The target was an RNA polymerase sigma factor 70 region 4 type 2 domain-containing protein from Paenibacillus larvae, possibly a single domain of it: MEEQIRNDILHQAINQLKPKYRQIIIEFYFQEKPYKEIAQRLGLSQQALAQTLFRARKKLLHYFSKKWGRQTP

The starting binder was a 114-residue nanobody: QVQLVETGGGLVQPGGSLRLSCTASGFNIGLYLITWYRQAPGKQRELVAVIIPLIGFINYTDSVRGRFTISRDNTKNMVYLQMNSLKPEDTAVYYCNVYGYGSWGQGTQVTVSS

This is the structural model for those sequences.
Amino acid sequence: MEEQIRNDILHQAINQLKPKYRQIIIEFYFQEKPYKEIAQRLGLSQQALAQTLFRARKKLLHYFSKKWGRQTP
Amino acid sequence: QVQLVETGGGLVQPGGSLRLSCTASGFNIGLYLITWYRQAPGKQRELVAVIIPLIGFINYTDSVRGRFTISRDNTKNMVYLQMNSLKPEDTAVYYCNVYGYGSWGQGTQVTVSS
């Protein structure tokens, strides 16, 4: 996807995340930053970061599913 | 650059099975809403199945629910559509795309005929 990625349901759902959840999702999955680097920068154990990523993905799934149901049959 | 290529189509009898593949180049398929559409002659293109691998979201149109399975291989930049219990009305050109992207590939023909 190029510089002009269209606003879509997934990006809308990412924008609904709390700033910390959104930041970690972007850093780990989209920017591919190493797990250790993110945990170290945030002062988190790797286990705490893993739990935070899991919760962020669950919230993202929740927001996406609601938007999907409203925009598609 | 950014490209999705559909493969795996063919001719099959009713009740048969096919597995379609959607191969991405130039981007990580796991970070996007990936869709399978189909278009039969004289009909509008219709949504068949969707997946967001990142969060495990999967959904299907009612006419294929229970017969088709969309999936992703975690080690590959690919999405699959497993089609079982195929019916003549499943005959179409099948396309995979990123939702909302305006450019379509060549697609892969699926023909279900007695």
């Amino acid at each position: 996807m190029e510089e002009q990625i269209r606003n879509d349901i997934l990006h809308q759902a990412i924008n609904q995340l709390k700033p910390k959840y959104r930041q970690i999702i972007i850093e780990f999955y989209f920017q591919e930053k190493p797990y250790k680097e993110i945990a170290q920068r945030l002062g988190l154990s790797q286990q705490a970061l893993a739990q935070t990523l899991f919760r962020a993905r669950k919230k993202l799934l929740h927001y996406f599913s609601k938007k999907w149901g409203r925009q598609t049959p | 650059q950014v490209q999705l290529v559909e493969t795996g189509g063919g001719l099959v009898q009713p009740g048969g099975s096919l597995r379609l593949s959607c191969t991405a180049s130039g981007f990580n398929i796991g970070l996007y809403l990936i869709t399978w559409y189909r278009q039969a002659p004289g009909k509008q293109r219709e949504l068949v199945a969707v997946i967001i691998p990142l969060i495990g979201f999967i959904n299907y149109t009612d006419s294929v629910r229970g017969r088709f399975t969309i999936s992703r291989d975690n080690t590959k930049n690919m999405v699959y559509l497993q089609m079982n219990s195929l019916k003549p009305e499943d005959t179409a050109v099948y396309y995979c795309n990123v939702y909302g992207y305006g450019s379509w590939g060549q697609g892969t023909q699926v023909t279900v005929s007695s």

The site was largely helical and hydrophobic. The nanobody's CDR2 covered much of it, with Ile52, Ile55 and Phe57 gathered around target Phe64. Leu33 of CDR1, framework Leu47, Val50 and Phe57 of CDR2, and Tyr99 of CDR3 met target Trp68. Nanobody Leu31 lay against target Tyr29 and Phe30, and nanobody Val2 and Tyr101 reached target Met1. Numbering is sequential along each chain and follows no antibody scheme.

All structures, and all verdicts on binding, came from computation and not from measurement. Each step mutated the best design so far, the incumbent, and was compared with it.

## Step 1: Position 55

Ile55Val was predicted to impair binding. In CDR2, Ile55 had packed against target Arg57, Leu60, Leu61 and Phe64, whereas the valine variant could not be placed reliably. Valine is one carbon shorter and may have underfilled this patch. The starting design remained the incumbent.

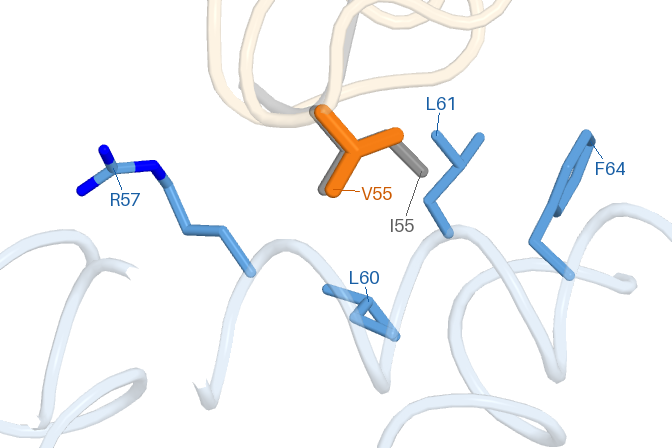
Ile55Val beside target Arg57, Leu60, Leu61 and Phe64, with the old side chain gray, the new one orange and target residues blue. The close-ups each come from a single predicted structure, whose polar contacts are dashed; some don't hold up in repeat predictions, and the text doesn't count them.

## Step 2: Position 31

Leu31Tyr was predicted to bind far worse and was discarded. The CDR1 leucine had rested on target Tyr29 and Phe30; with tyrosine, no dependable complex emerged. A long, rigid ring was perhaps too bulky beside these two aromatics.

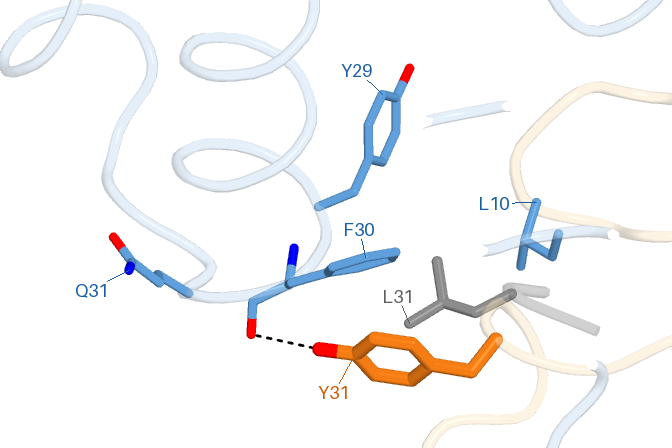
Leu31Tyr with target Leu10, Tyr29, Phe30 and Gln31.

## Step 3: Positions 54 and 57

Leu54Val/Phe57Ile was inferior by the score and was dropped. In CDR2, Leu54 had touched target Tyr29, while Phe57 had spanned target Leu61, Phe64, Ser65 and Trp68. The variant's placement was uncertain. Both side chains shrank, so either could have cost hydrophobic contact.

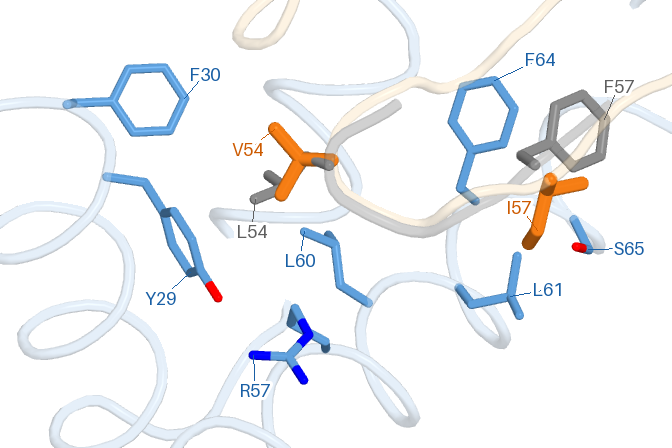
Leu54Val/Phe57Ile overlaid on the earlier pose, with target Tyr29, Phe30, Arg57, Leu60, Leu61, Phe64 and Ser65.

## Step 4: Positions 26 and 57

Gly26Trp/Phe57Met was expected to reduce affinity sharply and was rejected. Gly26 in CDR1 had only grazed target Met1, and the variant had no trustworthy pose. Flexible methionine may have been a poor substitute for a flat ring beside target Phe64 and Trp68, though the bulky new tryptophan could also have been responsible.

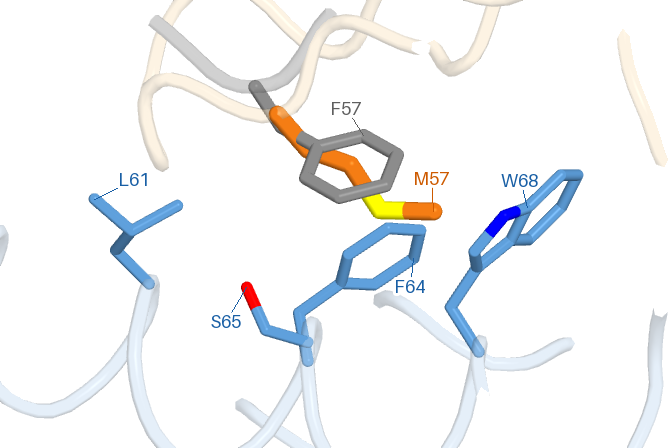
Phe57Met superimposed on the earlier pose, with target Leu61, Phe64, Ser65 and Trp68.

## Step 5: Positions 52 and 57

Ile52His/Phe57Leu was far inferior by the score and was set aside. Ile52 had packed on target Leu10 and Phe64, nonpolar partners that offer histidine's ring nitrogens little compensation for leaving water. The neighboring Phe57 ring was lost too, and either change might explain the unresolved binding mode.

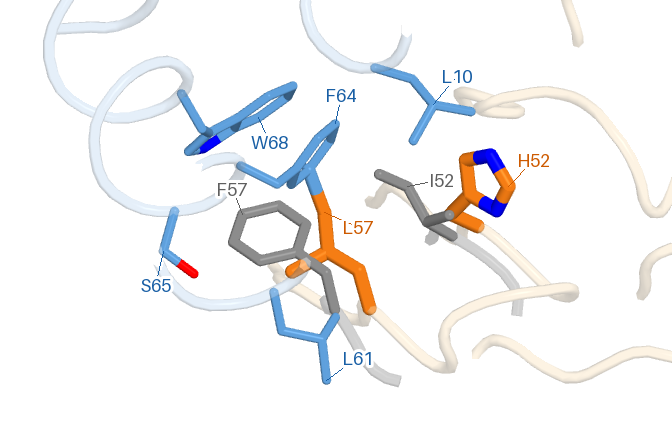
Ile52His/Phe57Leu with target Leu10, Leu61, Phe64, Ser65 and Trp68.

## Step 6: Positions 57 and 99

Phe57Trp/Tyr99Val was predicted to impair binding severely and was not kept. Both original rings had contacted target Trp68, from CDR2 and CDR3 respectively, and the variant found no convincing position. Crowding at 57, lost contact at 99, or both could have been the cause.

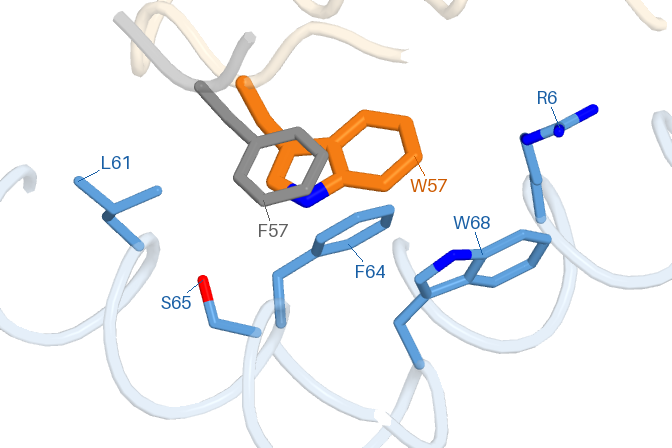
Phe57Trp with target Arg6, Leu61, Phe64, Ser65 and Trp68.

## Step 7: Position 26

Gly26Asp was predicted to leave binding about unchanged. Glycine had brushed target Met1, and aspartate made no persistent contact. This peripheral position apparently tolerated a charge without benefiting from it, so the incumbent stood.

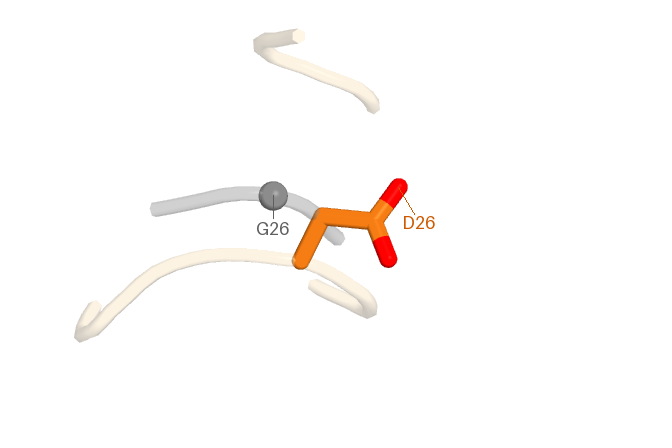
Gly26Asp, with no target residue near enough to be drawn.

## Step 8: Position 101

Tyr101Asp was expected to hurt binding and was abandoned. The CDR3 tyrosine had lain against target Met1, but the variant's contacts could not be established. A negative charge may have been unwelcome near the target's acidic N-terminal segment, which includes Glu2 and Glu3.

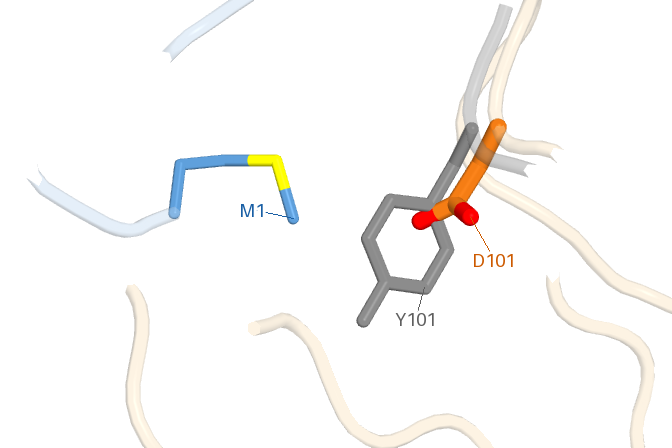
Tyr101Asp laid onto the earlier pose, with target Met1.

## Step 9: Position 100

Gly100Asp was predicted to bind worse, leaving the incumbent in place. This CDR3 glycine had no steady partner on the target, and the variant gave no reliable model, so the contacts did not explain the loss. The added charge was one possible cause.

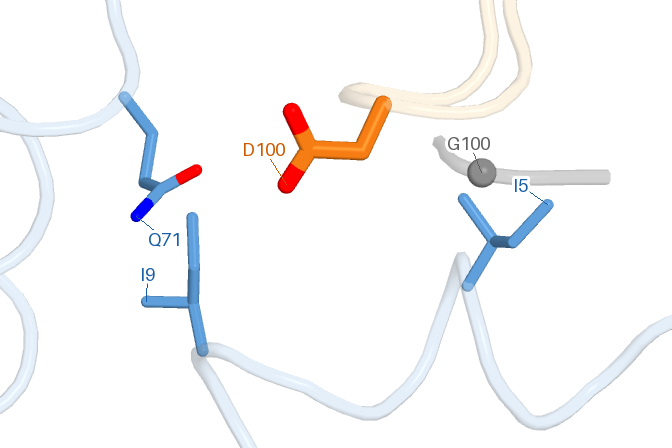
Gly100Asp with target Ile5, Ile9 and Gln71.

## Step 10: Positions 57 and 59

Phe57Trp/Asn59Ile was expected to hurt binding greatly and was discarded. Asn59 in CDR2 had only skimmed target Trp68, and the variant could not be positioned with confidence. Trp57 had now appeared in two heavy losses, suggesting that its larger ring fitted poorly, although it was never tested alone.

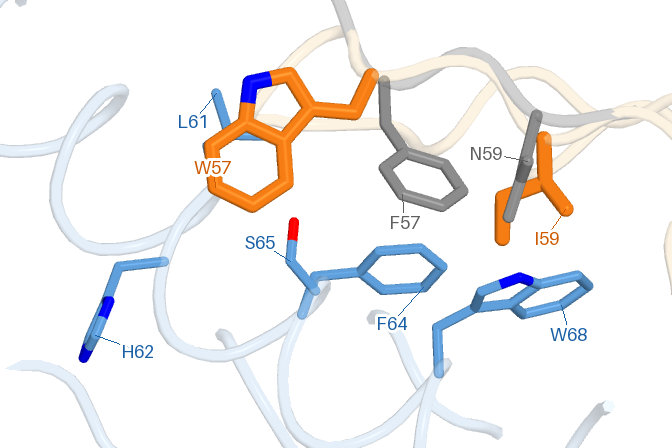
Phe57Trp/Asn59Ile overlaid on the earlier pose, with target Leu61, His62, Phe64, Ser65 and Trp68.

## Step 11: Positions 52 and 57

Ile52Val/Phe57Leu was predicted to bind much worse and was rejected. Both original residues had packed on target Phe64, and no clear pose survived their replacement. Position 52 stayed hydrophobic this time, which cast suspicion on Leu57, shared with step 5, without isolating it.

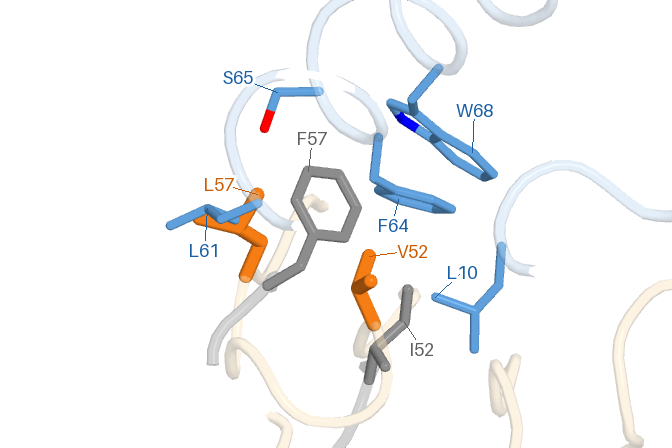
Ile52Val/Phe57Leu superimposed on the earlier pose, with target Leu10, Leu61, Phe64, Ser65 and Trp68.

## Step 12: Positions 27 and 55

Phe27Asn/Ile55Leu was expected to reduce affinity and was dropped. Its binding mode was uncertain. Leucine has isoleucine's volume but branches differently, and may have fitted less well against target Leu60, Leu61 and Phe64. Phe27 had made no steady target contact, though it might have supported the CDR1 loop.

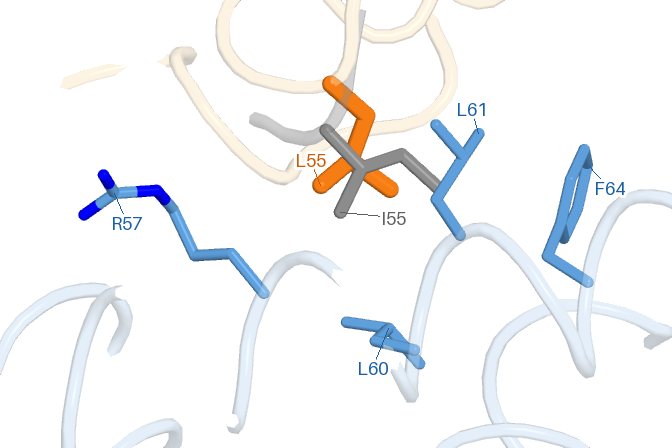
Ile55Leu with target Arg57, Leu60, Leu61 and Phe64.

## Step 13: Position 99

Tyr99Leu was inferior by the score and was not retained. Tyrosine had packed on target Trp68, while the leucine variant lacked a credible pose. Hydrophobicity alone seemed insufficient here; the ring's breadth or its hydroxyl probably mattered.

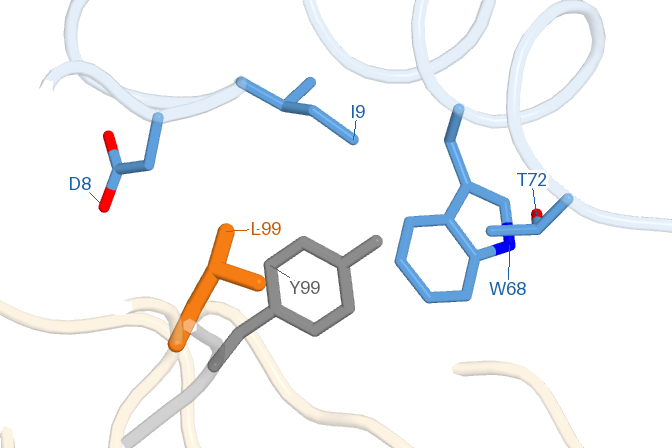
Tyr99Leu laid onto the earlier pose, with target Asp8, Ile9, Trp68 and Thr72.

## Step 14: Position 55

Ile55Glu was predicted to impair binding greatly, and the starting design stayed the incumbent. The variant had no dependable placement. Although target Arg57 offered a possible counter-charge, isoleucine's other partners had been Leu60, Leu61 and Phe64, and burying a carboxylate among them would likely be costly.

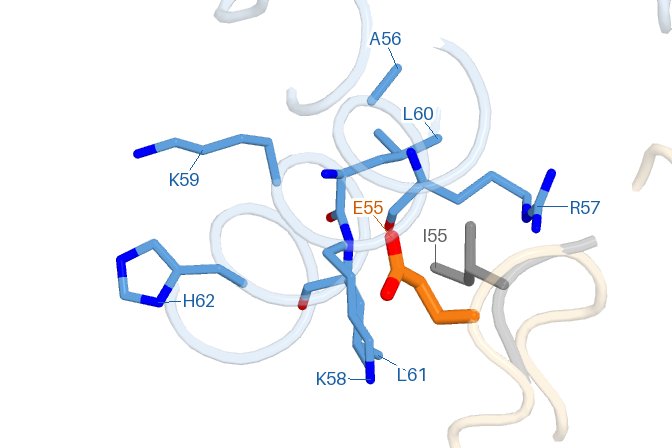
Ile55Glu overlaid on the earlier pose, with target residues Ala56 through His62.

## Step 15: Positions 52 and 100

Ile52Val/Gly100Gln was predicted to bind far better and became the incumbent. Val52 kept isoleucine's contacts with target Leu10 and Phe64, while Gln100 lightly touched target Gln71, where glycine had had no steady partner. These modest differences did not explain so large a gain, and neither mutation could be credited alone. Valine's acceptance at 52 did point further toward Leu57 as the liability in step 11.

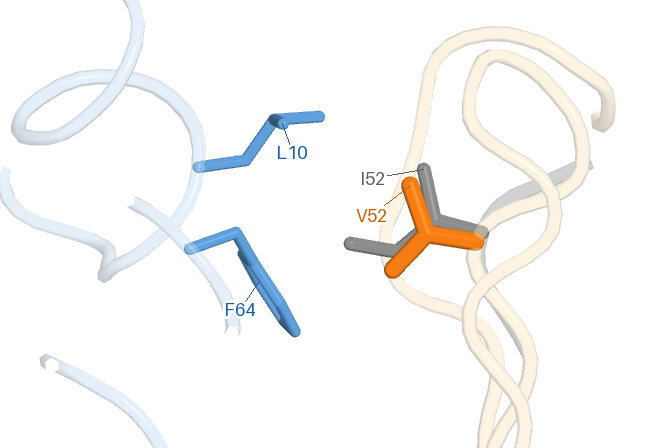
Ile52Val with target Leu10 and Phe64.

## Step 16: Position 55

Ile55Val, now made on the new incumbent, was expected to reduce affinity markedly and was rejected. Isoleucine's packing on target Arg57, Leu60, Leu61 and Phe64 again gave way to an uncertain pose. Losses in two backgrounds strengthened the inference that this patch needed the extra carbon.

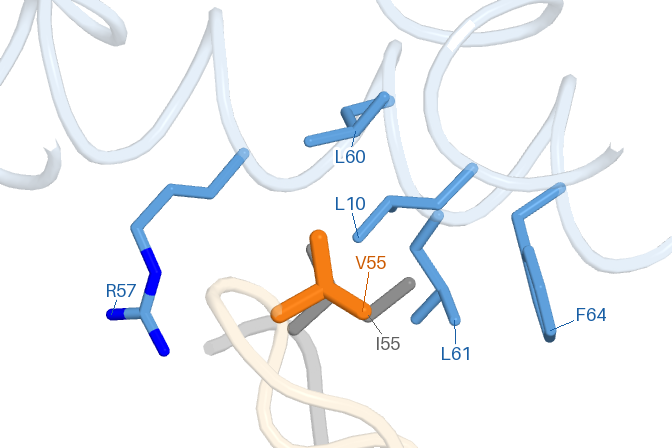
Ile55Val with target Leu10, Arg57, Leu60, Leu61 and Phe64.

## Step 17: Position 33

Leu33Val was expected to enhance affinity and was carried forward. Leucine had touched target Phe64 and Trp68, whereas valine touched only Phe64. Elsewhere, however, nanobody Leu54 gained contact with target Phe30, Tyr99 packed on target Ile9, and Gln100 formed a hydrogen bond to that isoleucine's backbone. The smaller side chain may have let the surrounding loops settle closer.

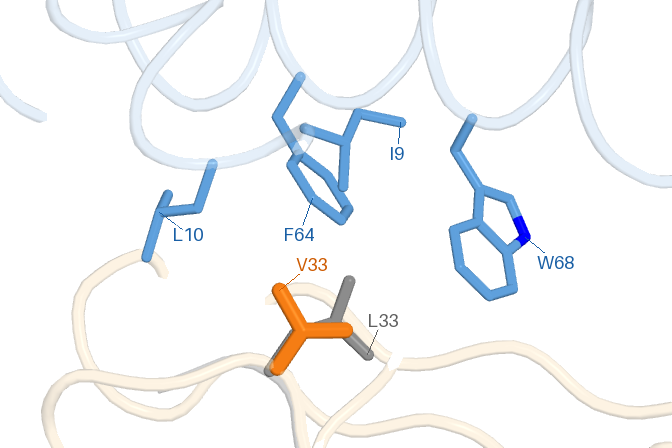
Leu33Val with target Ile9, Leu10, Phe64 and Trp68.

## Step 18: Positions 31 and 101

Leu31Ile/Tyr101Asn was predicted to improve binding and became the incumbent. Ile31 kept the packing on target Tyr29 and Phe30, and its backbone gained a hydrogen bond to target Asn7. Tyr101 had by then been resting on target Gln4 and Ile5; Asn101 merely brushed target Arg6.

Nanobody Val2 exchanged target Met1 for Ile5, Phe27 also met Ile5, and Tyr32 reached target Asn7, while Gln100 lost its bond to target Ile9. Removing the tyrosine may have opened Ile5 to new partners, but the two mutations' contributions could not be separated.

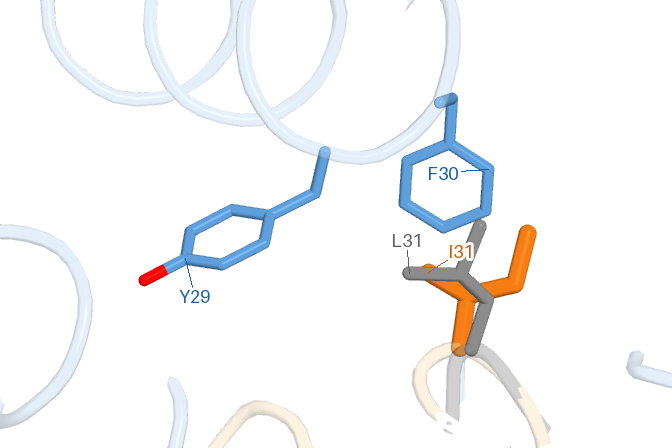
Leu31Ile with target Tyr29 and Phe30.

## Step 19: Positions 99 and 100

Tyr99Met/Gln100Trp was predicted to bind worse and was not adopted. Tyr99 had packed on target Ile9, Trp68 and Thr72; methionine kept the first two and traded Thr72 for Asp8. Gln100's backbone had been hydrogen-bonded to target Arg6, whereas tryptophan packed on target Met1, Gln4 and Ile5.

The pose shifted. Nanobody Tyr32 gained target His11 and Phe30, but Val2 and Phe27 lost target Ile5, and Ile31 lost its bond to target Asn7. The new contacts apparently did not repay those displaced.

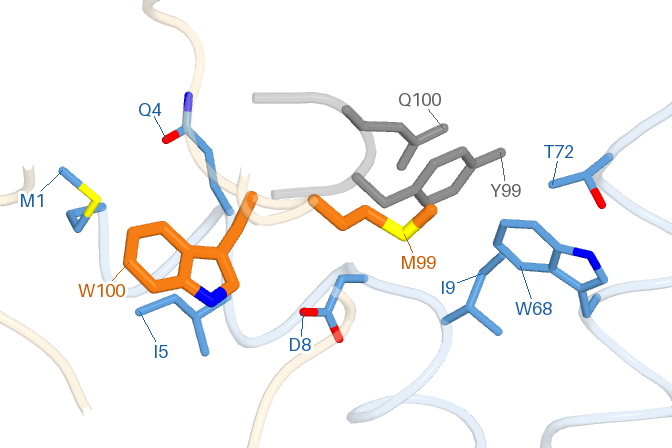
Tyr99Met/Gln100Trp with target Met1, Gln4, Ile5, Asp8, Ile9, Trp68 and Thr72.

The best design overall was that of step 18, carrying Leu31Ile/Leu33Val/Ile52Val/Gly100Gln/Tyr101Asn. It had a confidently modelled interface and was predicted to bind far better than the start.

Its sequence was: QVQLVETGGGLVQPGGSLRLSCTASGFNIGIYVITWYRQAPGKQRELVAVIVPLIGFINYTDSVRGRFTISRDNTKNMVYLQMNSLKPEDTAVYYCNVYQNGSWGQGTQVTVSS

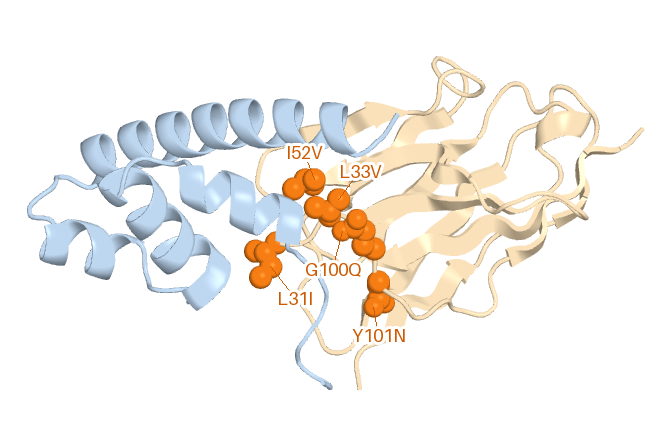
The whole final complex, with the target pale blue, the nanobody pale orange and side chains that differ from the start as orange spheres.

The predictions favored a closely fitted hydrophobic surface over target Leu60, Leu61, Phe64 and Trp68. Nanobody position 55 preferred isoleucine. Position 57 appeared to need phenylalanine, although every replacement there came with a second mutation. Small, branched valines at 33 and 52 suited target Phe64, and Tyr99 covered target Ile9, Trp68 and Thr72. Nanobody Leu47 and Val50 also met Trp68 but were never varied.

Around this core, the favored design set aliphatic Ile31 and Leu54 against target Tyr29 and Phe30, and gathered Val2, Phe27, Tyr32 and Val98 on target Ile5. It had neutral polar residues at 100 and 101, and hydrogen bonds from the backbones of Ile31 and Gln100 to target Asn7 and Arg6, respectively.

The predictions argued against acidic residues at nanobody positions 55, 100 and 101, tyrosine at 31, shortening Ile55, and replacing the rings at 57 and 99. Every variant that introduced tryptophan also scored worse, though always alongside another mutation.